Engineer: The site includes the lysine that carries the lipoyl arm of the glycine cleavage system H protein. That protein is our target, and the binder is an antibody Fv.

Target: MSIPTDRTYSETHEWLKVEGDVLTIGLTSYAVDQLTDVTFAEMQPVGTEIGAGDSIGEVESVKTSSDVYSPVGGEIIEVNDEVESSPEILNSDPFEAGWLVKIKISDQGSLGDAMDAEAYSASIA

Starting design: VH: QVQLQESGPGLVKPSQTLSLTCTVSGYSSGEAGRLNWIRQHPGKGLEWIGYIHGSGNTRYNPSLKSRVTISRDTSKNQFSLKLSSVTAADTAVYYCARVKGGKAYWGQGTLVTVSS VL: DVVMTQSPLSLPVTLGQPASISCRSSQSLLLLGGPASLEWFQQRPGQSPRLLIYGVSNRFSGVPDRFSGSGSGTDFTLKISRVEAEDVGVYYCYQKFDLPATFGQGTKLEIK

How does the antibody meet it?

Analyst: Every structure and outcome here comes from a prediction, not from a laboratory measurement. H: and L: mark the heavy and light chains, target residues have no prefix, and numbering runs sequentially along each chain.

That lysine, Lys63, sits in a loop beside strands bearing Phe40 and the acidic Glu42, Glu58, Glu60 and Asp67. H:Arg34 forms a salt bridge with Glu58, H:Arg59 with Glu60, and L:Lys96 with Asp67. H:His53 rests on Phe40, while the light chain's CDR-L1 reaches Thr12, Tyr30 and Gln34.

Engineer: What would you expect from H:Asn57Leu?

Analyst: Expect weaker binding, likely. In CDR-H2, H:Asn57 only grazes Phe40. Leucine might seem a natural partner for that ring, but the variant cannot be placed on the target with confidence, and so faint an original contact doesn't explain why. The starting sequence remains the working design.

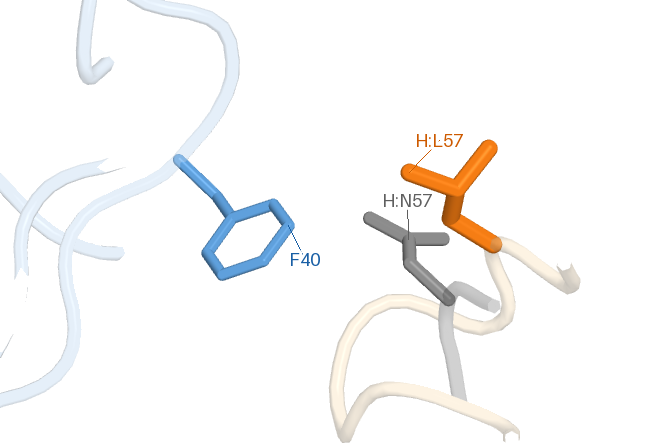
H:Asn57Leu beside Phe40, with the old side chain gray, the new one orange and target residues blue. Here and below, any dashes link polar atoms that lie close in one sampled model; the text counts only contacts that most of the models share.

Engineer: What happens to binding with H:Gly101Glu, L:Leu32Ser and L:Gly34Gln?

Analyst: It probably deteriorates, and no reliable pose emerges. H:Gly101 in CDR-H3 brushes Gln44, Asp54 and Ser55, so glutamate may put one acid beside another. Serine gives up the bulk with which L:Leu32 lies against Tyr30 and Gln34, and glutamine adds bulk where L:Gly34 skims Thr12. Any of these could be responsible, and none is kept.

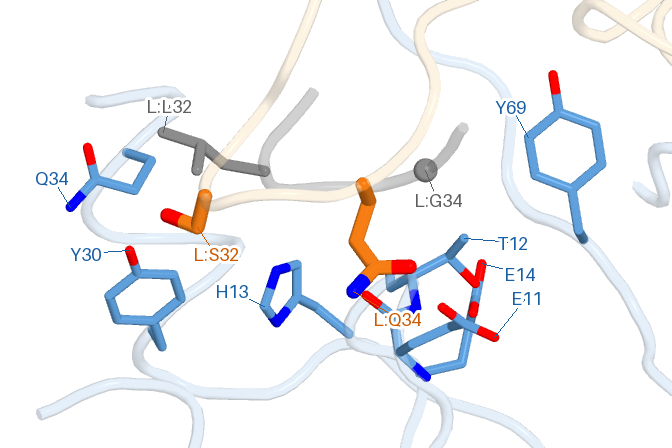
L:Leu32Ser and L:Gly34Gln laid onto the earlier pose, near Thr12, His13, Tyr30 and Gln34.

Engineer: Is L:Leu30Val an improvement or a regression?

Analyst: Neither; it is predicted to perform on par. Neither side chain holds a steady contact from this CDR-L1 position, which may explain the tolerance. Elsewhere, L:Leu31 gains contact with Leu35, while the L:Lys96 bridge to Asp67 and the L:Phe97 contact with Thr64 drop out. The working design stays as it is.

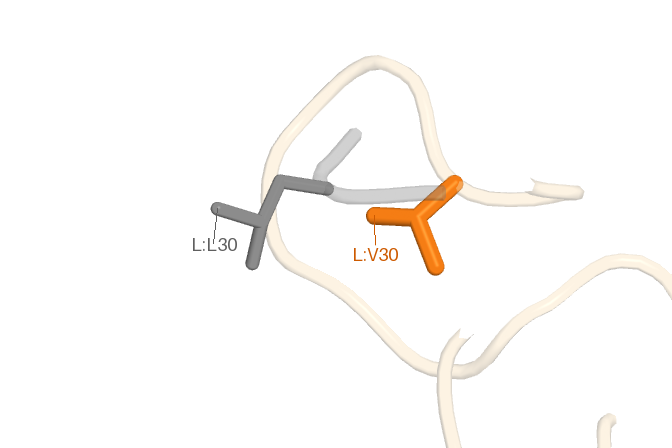
L:Leu30Val, with no target residue close enough to be drawn.

Engineer: What would you expect from H:Asn57Tyr, H:Gly101Leu and L:Gly33Asp?

Analyst: Expect weaker binding, probably. All three original residues make only glancing contact: H:Asn57 with Phe40, H:Gly101 with Gln44, Asp54 and Ser55, and L:Gly33 with His13. The variant has no dependable pose. Replacing two glycines could crowd the interface or restrict loop shapes, but this trial cannot separate the mutations, and all are dropped.

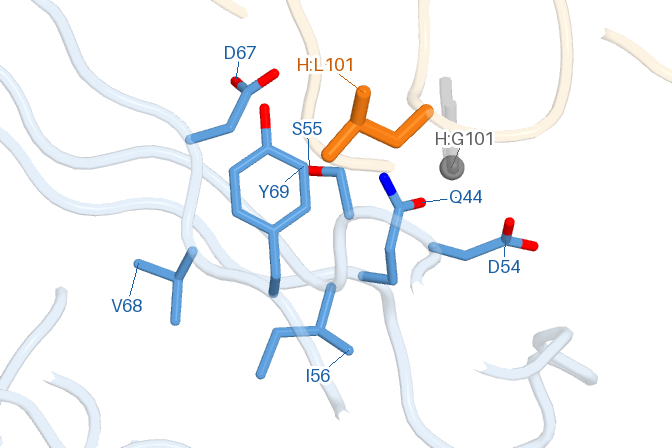
H:Gly101Leu laid onto the earlier pose, near Gln44, Asp54, Ser55 and Asp67.

Engineer: What happens with H:Gly101Arg, L:Leu31Arg and L:Pro35Thr?

Analyst: Binding probably deteriorates, again without a trustworthy pose. Arginine could complement Asp54 in charge, but needs far more room than H:Gly101. In CDR-L1, another arginine replaces a leucine that just reaches His13 and Ser66, and threonine removes the rigid proline ring resting on Thr12. The cause stays unresolved, and nothing carries forward.

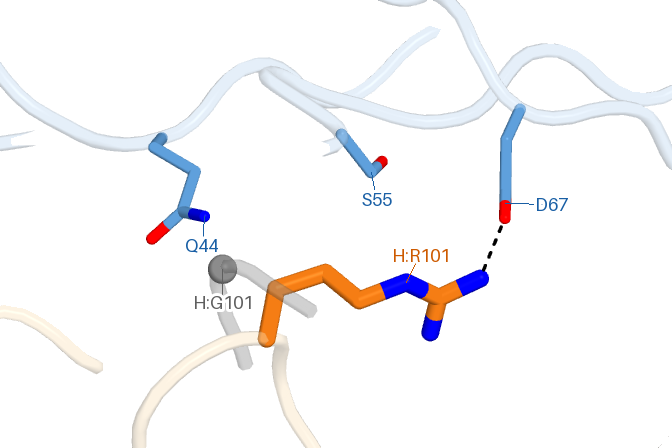
H:Gly101Arg with Gln44, Ser55 and Asp67.

Engineer: Are H:Gly101Lys, L:Pro35Val and L:Lys96Phe together an improvement or a regression?

Analyst: A predicted regression, so they are set aside. The placement becomes uncertain. Phenylalanine cannot make the L:Lys96 salt bridge to Asp67, and valine replaces the proline against Thr12. Acidic, hydrophobic and basic replacements of H:Gly101 have now all appeared in poorer variants. That suggests little room there, although other mutations accompany each one.

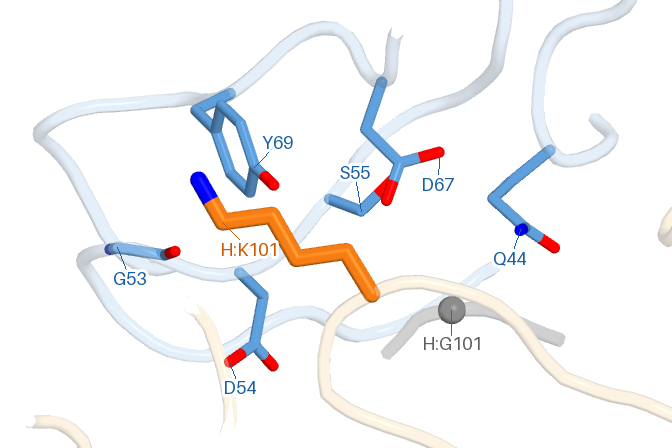
H:Gly101Lys laid onto the earlier pose, near Gln44, Asp54, Ser55 and Asp67.

Engineer: What would you expect from L:Lys96Arg?

Analyst: Expect stronger binding, probably. This CDR-L3 residue forms a salt bridge with Asp67 both before and after. Arginine keeps the positive charge, and its longer reach and flat guanidinium group may fit the carboxylate better. The mutation joins the working design.

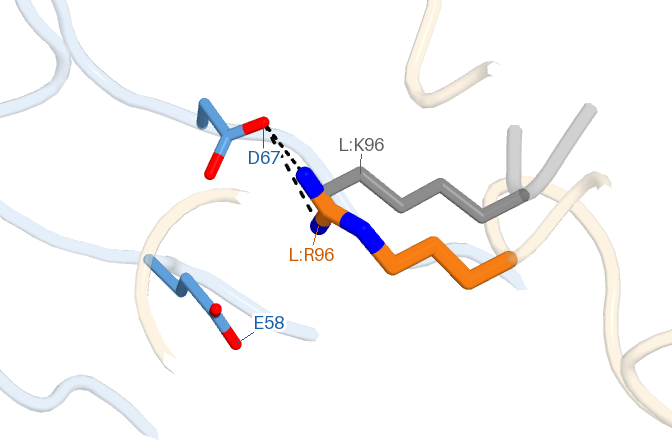
L:Lys96Arg with Glu58 and Asp67.

Engineer: What happens with H:Ala32Ser, H:Arg34Glu and L:Ser37Pro?

Analyst: Binding probably deteriorates sharply, and the pose is no longer credible. In the working design, H:Arg34 of CDR-H1 lies against Glu58, bridges to Glu58 and Glu60, and hydrogen bonds to Ser65. Reversing its charge among those acids is the likeliest culprit, though it isn't isolated. Serine also makes the H:Ala32 contact with Glu42 more polar, and proline removes the L:Ser37 hydrogen bond to Asp67. All three are discarded.

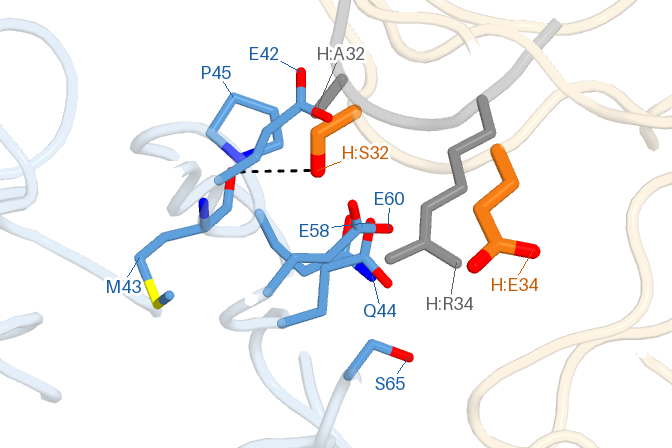
H:Arg34Glu and H:Ala32Ser near Glu42, Glu58, Glu60 and Ser65.

Engineer: Do H:His53Tyr, H:Asn57Tyr and L:Phe97Leu make an improvement or a regression?

Analyst: A predicted improvement. H:His53 touches Phe40 and hydrogen bonds to Glu60; tyrosine keeps both interactions and also spreads across Glu42, Glu58 and Glu60. H:Tyr57 settles on Phe40, where asparagine has no steady contact. L:Leu97 preserves phenylalanine's contact with Thr64 and its backbone hydrogen bond with Ser65.

L:Leu99 also gains contact with Lys63, while H:Ala32 leaves Glu42 and H:Arg34 loses its Glu58 bridge. Broader aromatic coverage plausibly outweighs those losses, but the credit belongs to the set. All three enter the working design, including H:Asn57Tyr, which fared poorly in different company.

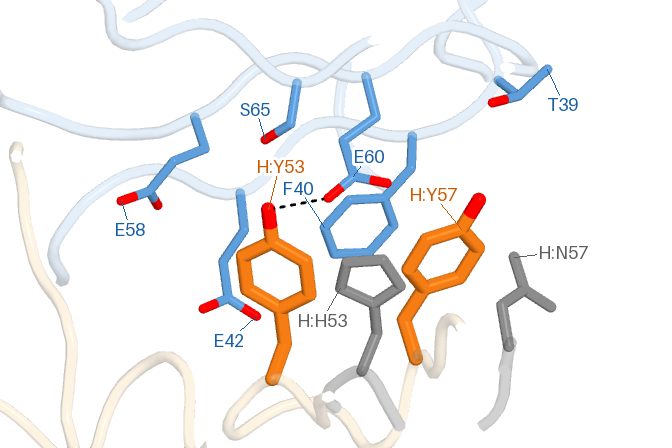
H:His53Tyr and H:Asn57Tyr with Phe40, Glu42, Glu58 and Glu60.

Engineer: What would you expect from L:Ser37Tyr?

Analyst: Expect roughly unchanged binding. This CDR-L1 serine now has no steady contact. Tyrosine lies against Ser66 and Asp67, hydrogen bonding to Ser66 and the Asp67 backbone, and H:Ala32 gains contact with Gln44. The extra contacts bring no clear predicted benefit, perhaps because burying polar groups has its own cost. Serine stays.

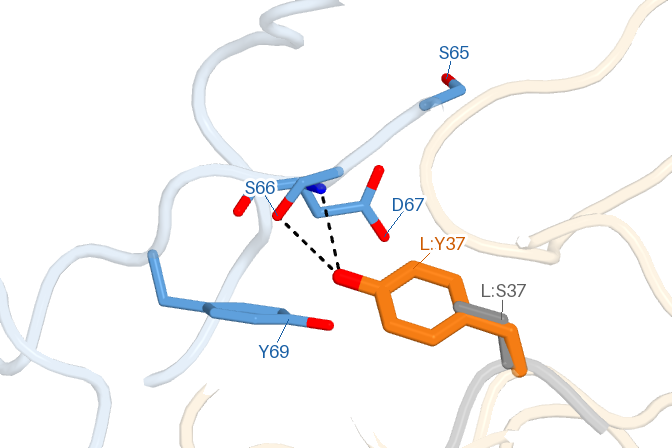
L:Ser37Tyr with Ser65, Ser66, Asp67 and Tyr69.

Engineer: What happens with H:Leu35Trp, H:Gly54Ala and L:Asp98Phe?

Analyst: Binding probably improves. Position H:35 has no steady target contact with either residue, and H:54 only skims Glu42 before and after. In CDR-L3, L:Asp98 gives up a salt bridge with Lys63, and phenylalanine lies against Thr64 instead. H:Arg34 trades its Glu60 bridge for one with Asp67 and gains contact with Glu58, while H:Tyr51 gains a hydrogen bond to Ser65.

Removing a negative charge may suit this acidic surface, and the heavy-chain mutations may reshape their loops. Their shares are unknown, and all three join the working design.

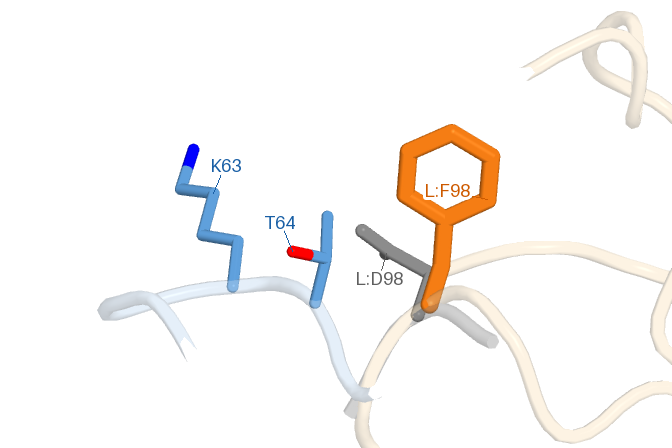
L:Asp98Phe with Lys63 and Thr64.

Engineer: Is H:Lys100Asn an improvement or a regression?

Analyst: A regression, by prediction. The CDR-H3 lysine lies along Gln44, whereas asparagine hydrogen bonds to Glu58. H:Ala32 gains contact with Glu42 and a backbone hydrogen bond to Gln44, and H:Gly33 gains one to Glu42. Those additions apparently don't repay the loss of a long, positive side chain near so many acids. Lysine stays.

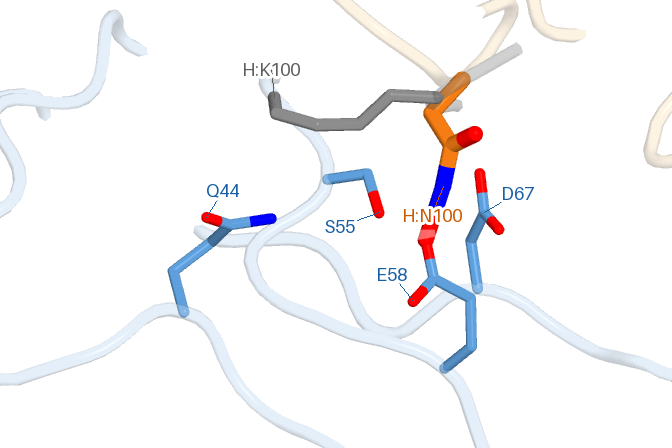
H:Lys100Asn with Gln44, Ser55, Glu58 and Asp67.

Engineer: What would you expect from L:Ser37Tyr on the present working design?

Analyst: Expect weaker binding, likely. Where serine has no steady contact, tyrosine again reaches Ser66 and the Asp67 backbone. This time H:Arg34 loses contact with Glu58, H:Tyr51 loses its hydrogen bond to Ser65, and H:Gly101 loses its backbone hydrogen bond to Asp67. The ring may be displacing interactions this design relies on, so a mutation that is neutral in one setting can cost something in another. It isn't kept.

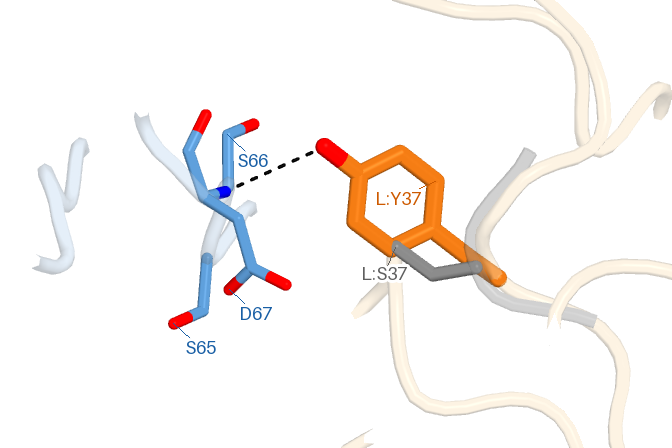
L:Ser37Tyr with Ser65, Ser66 and Asp67.

Engineer: What happens with H:Ala32Pro, L:Leu32Tyr and L:Gly33Lys?

Analyst: Binding probably deteriorates. Proline extends alanine's Gln44 contact to Glu42 and Pro45. L:Leu32 sits on the helix residues Ala31 and Leu35; tyrosine keeps Ala31 but trades Leu35 for His13 and Ser66, hydrogen bonding to the latter. Lysine reaches the Ser123 backbone, where glycine merely brushes Glu11 and His13.

H:Gly33 gains a backbone hydrogen bond to Glu42 and H:Lys100 a bridge to Glu58, while L:Leu31 leaves Thr64. Lost hydrophobic packing may matter, but the contacts don't settle it. The set is dropped.

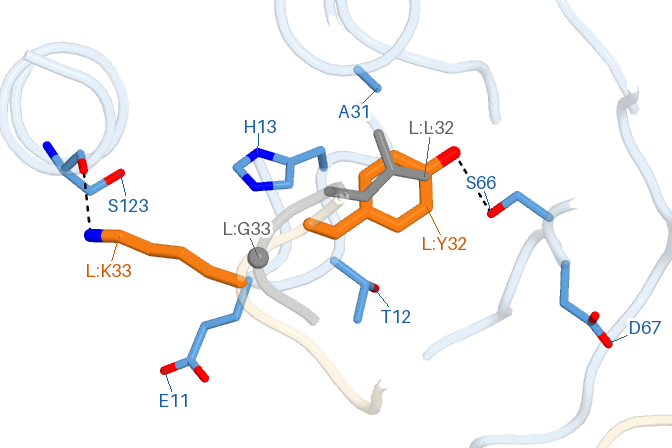
L:Leu32Tyr and L:Gly33Lys with His13, Ala31, Ser66 and Ser123.

Engineer: Is H:Lys100Gln an improvement or a regression?

Analyst: A predicted regression. Like asparagine, glutamine exchanges the Gln44 contact for a hydrogen bond to Glu58. H:Ala32 again picks up Glu42 and a backbone hydrogen bond to Gln44, while H:Arg34 stops lying against Glu58. With two amides of different lengths falling short, the missing charge looks the likelier cause. Lysine remains.

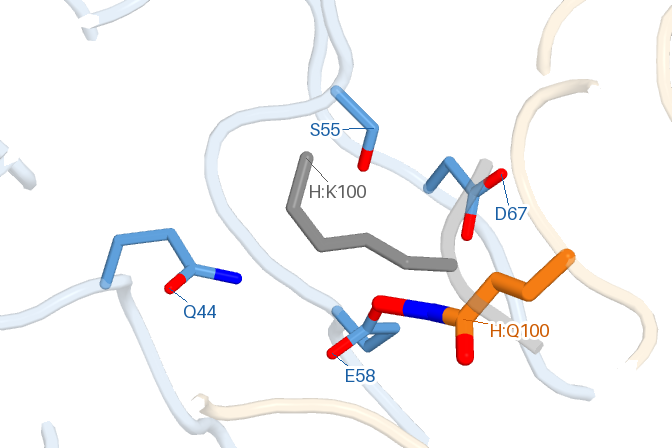
H:Lys100Gln with Gln44, Ser55, Glu58 and Asp67.

Engineer: What would you expect from H:Tyr53His, H:Lys100Gln and L:Arg96Lys?

Analyst: Expect weaker binding, likely. Histidine touches the same four residues as tyrosine and even adds hydrogen bonds to Glu42 and Glu58. Glutamine again swaps Gln44 for Glu58, with the same H:Ala32 gains. L:Lys96 only grazes Ser65, losing arginine's bridge to Asp67, and H:Gly101 loses its bond to Asp67 too. Separate trials already favor H:Lys100 and L:Arg96, so histidine can't be singled out. The working design is unchanged.

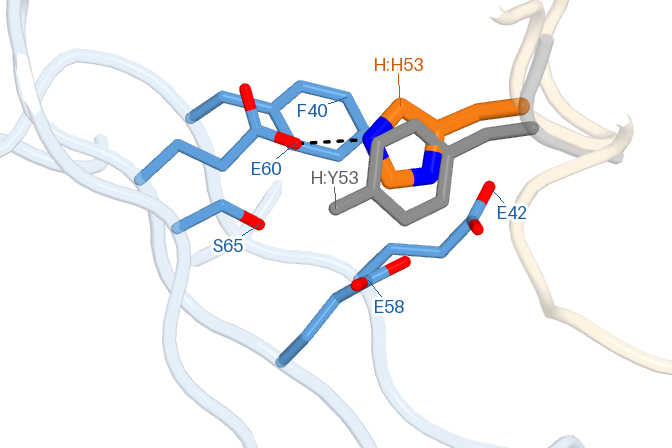
H:Tyr53His with Phe40, Glu42, Glu58, Glu60 and Ser65.

Engineer: What happens with H:Tyr53Leu?

Analyst: Binding probably deteriorates a great deal. Tyrosine covers Phe40, Glu42, Glu58 and Glu60 and hydrogen bonds to Glu60; with leucine, no convincing pose remains. Tyrosine and histidine both offer a flat ring with a polar group, and leucine offers neither, which likely matters among these carboxylates. Tyrosine stays.

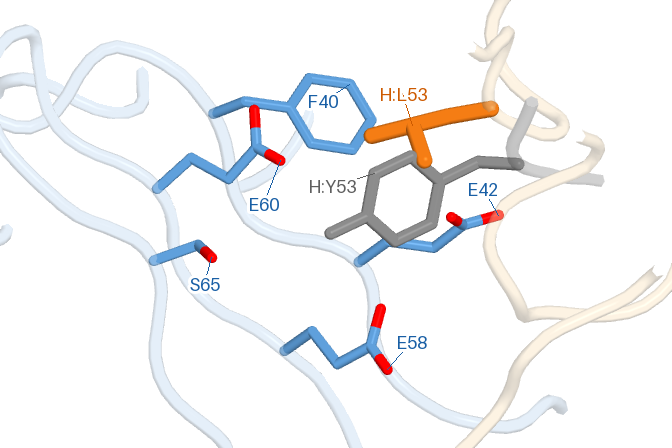
H:Tyr53Leu with Phe40, Glu42, Glu58, Glu60 and Ser65.

Engineer: Which design comes out best overall?

Analyst: The working design, carrying H:Leu35Trp, H:His53Tyr, H:Gly54Ala, H:Asn57Tyr, L:Lys96Arg, L:Phe97Leu and L:Asp98Phe. It is predicted to bind far better than the start, with a confidently modelled interface.

Final design: VH: QVQLQESGPGLVKPSQTLSLTCTVSGYSSGEAGRWNWIRQHPGKGLEWIGYIYASGYTRYNPSLKSRVTISRDTSKNQFSLKLSSVTAADTAVYYCARVKGGKAYWGQGTLVTVSS VL: DVVMTQSPLSLPVTLGQPASISCRSSQSLLLLGGPASLEWFQQRPGQSPRLLIYGVSNRFSGVPDRFSGSGSGTDFTLKISRVEAEDVGVYYCYQRLFLPATFGQGTKLEIK

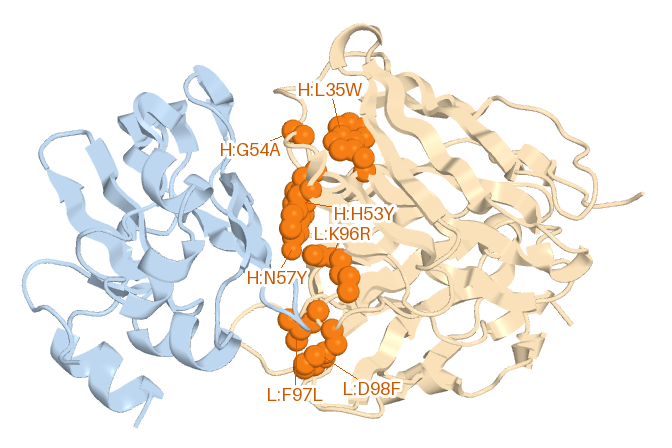
The whole final complex, with the target pale blue, the binder pale orange and the side chains that differ from the start as orange spheres.

Engineer: So what does this target want from a binder?

Analyst: The predictions favor positive charge facing its acids: H:Arg34 and L:Arg96 at Asp67, H:Arg59 at Glu60, H:Lys103 at Asp54, and H:Lys100 along Gln44. They favor polar aromatic rings over the strands, above all H:Tyr53 across Phe40 and the glutamates, flanked by H:Tyr51 and H:Tyr57. In the best design, L:Leu97 and L:Leu99 pair backbone to backbone with Ser65 and Lys63, L:Phe98 covers Thr64, and L:Leu31 and L:Leu32 rest on the helix.

They disfavor leucine at H:53, neutral amides at H:100 and, in this design, tyrosine at L:37. Less certainly, since these changes always come with others, they argue against an acid at H:34 or a large side chain in place of H:Gly101. Extra contacts alone bring no dependable predicted gain, especially when they cost a positive charge or disturb the bonds around Asp67.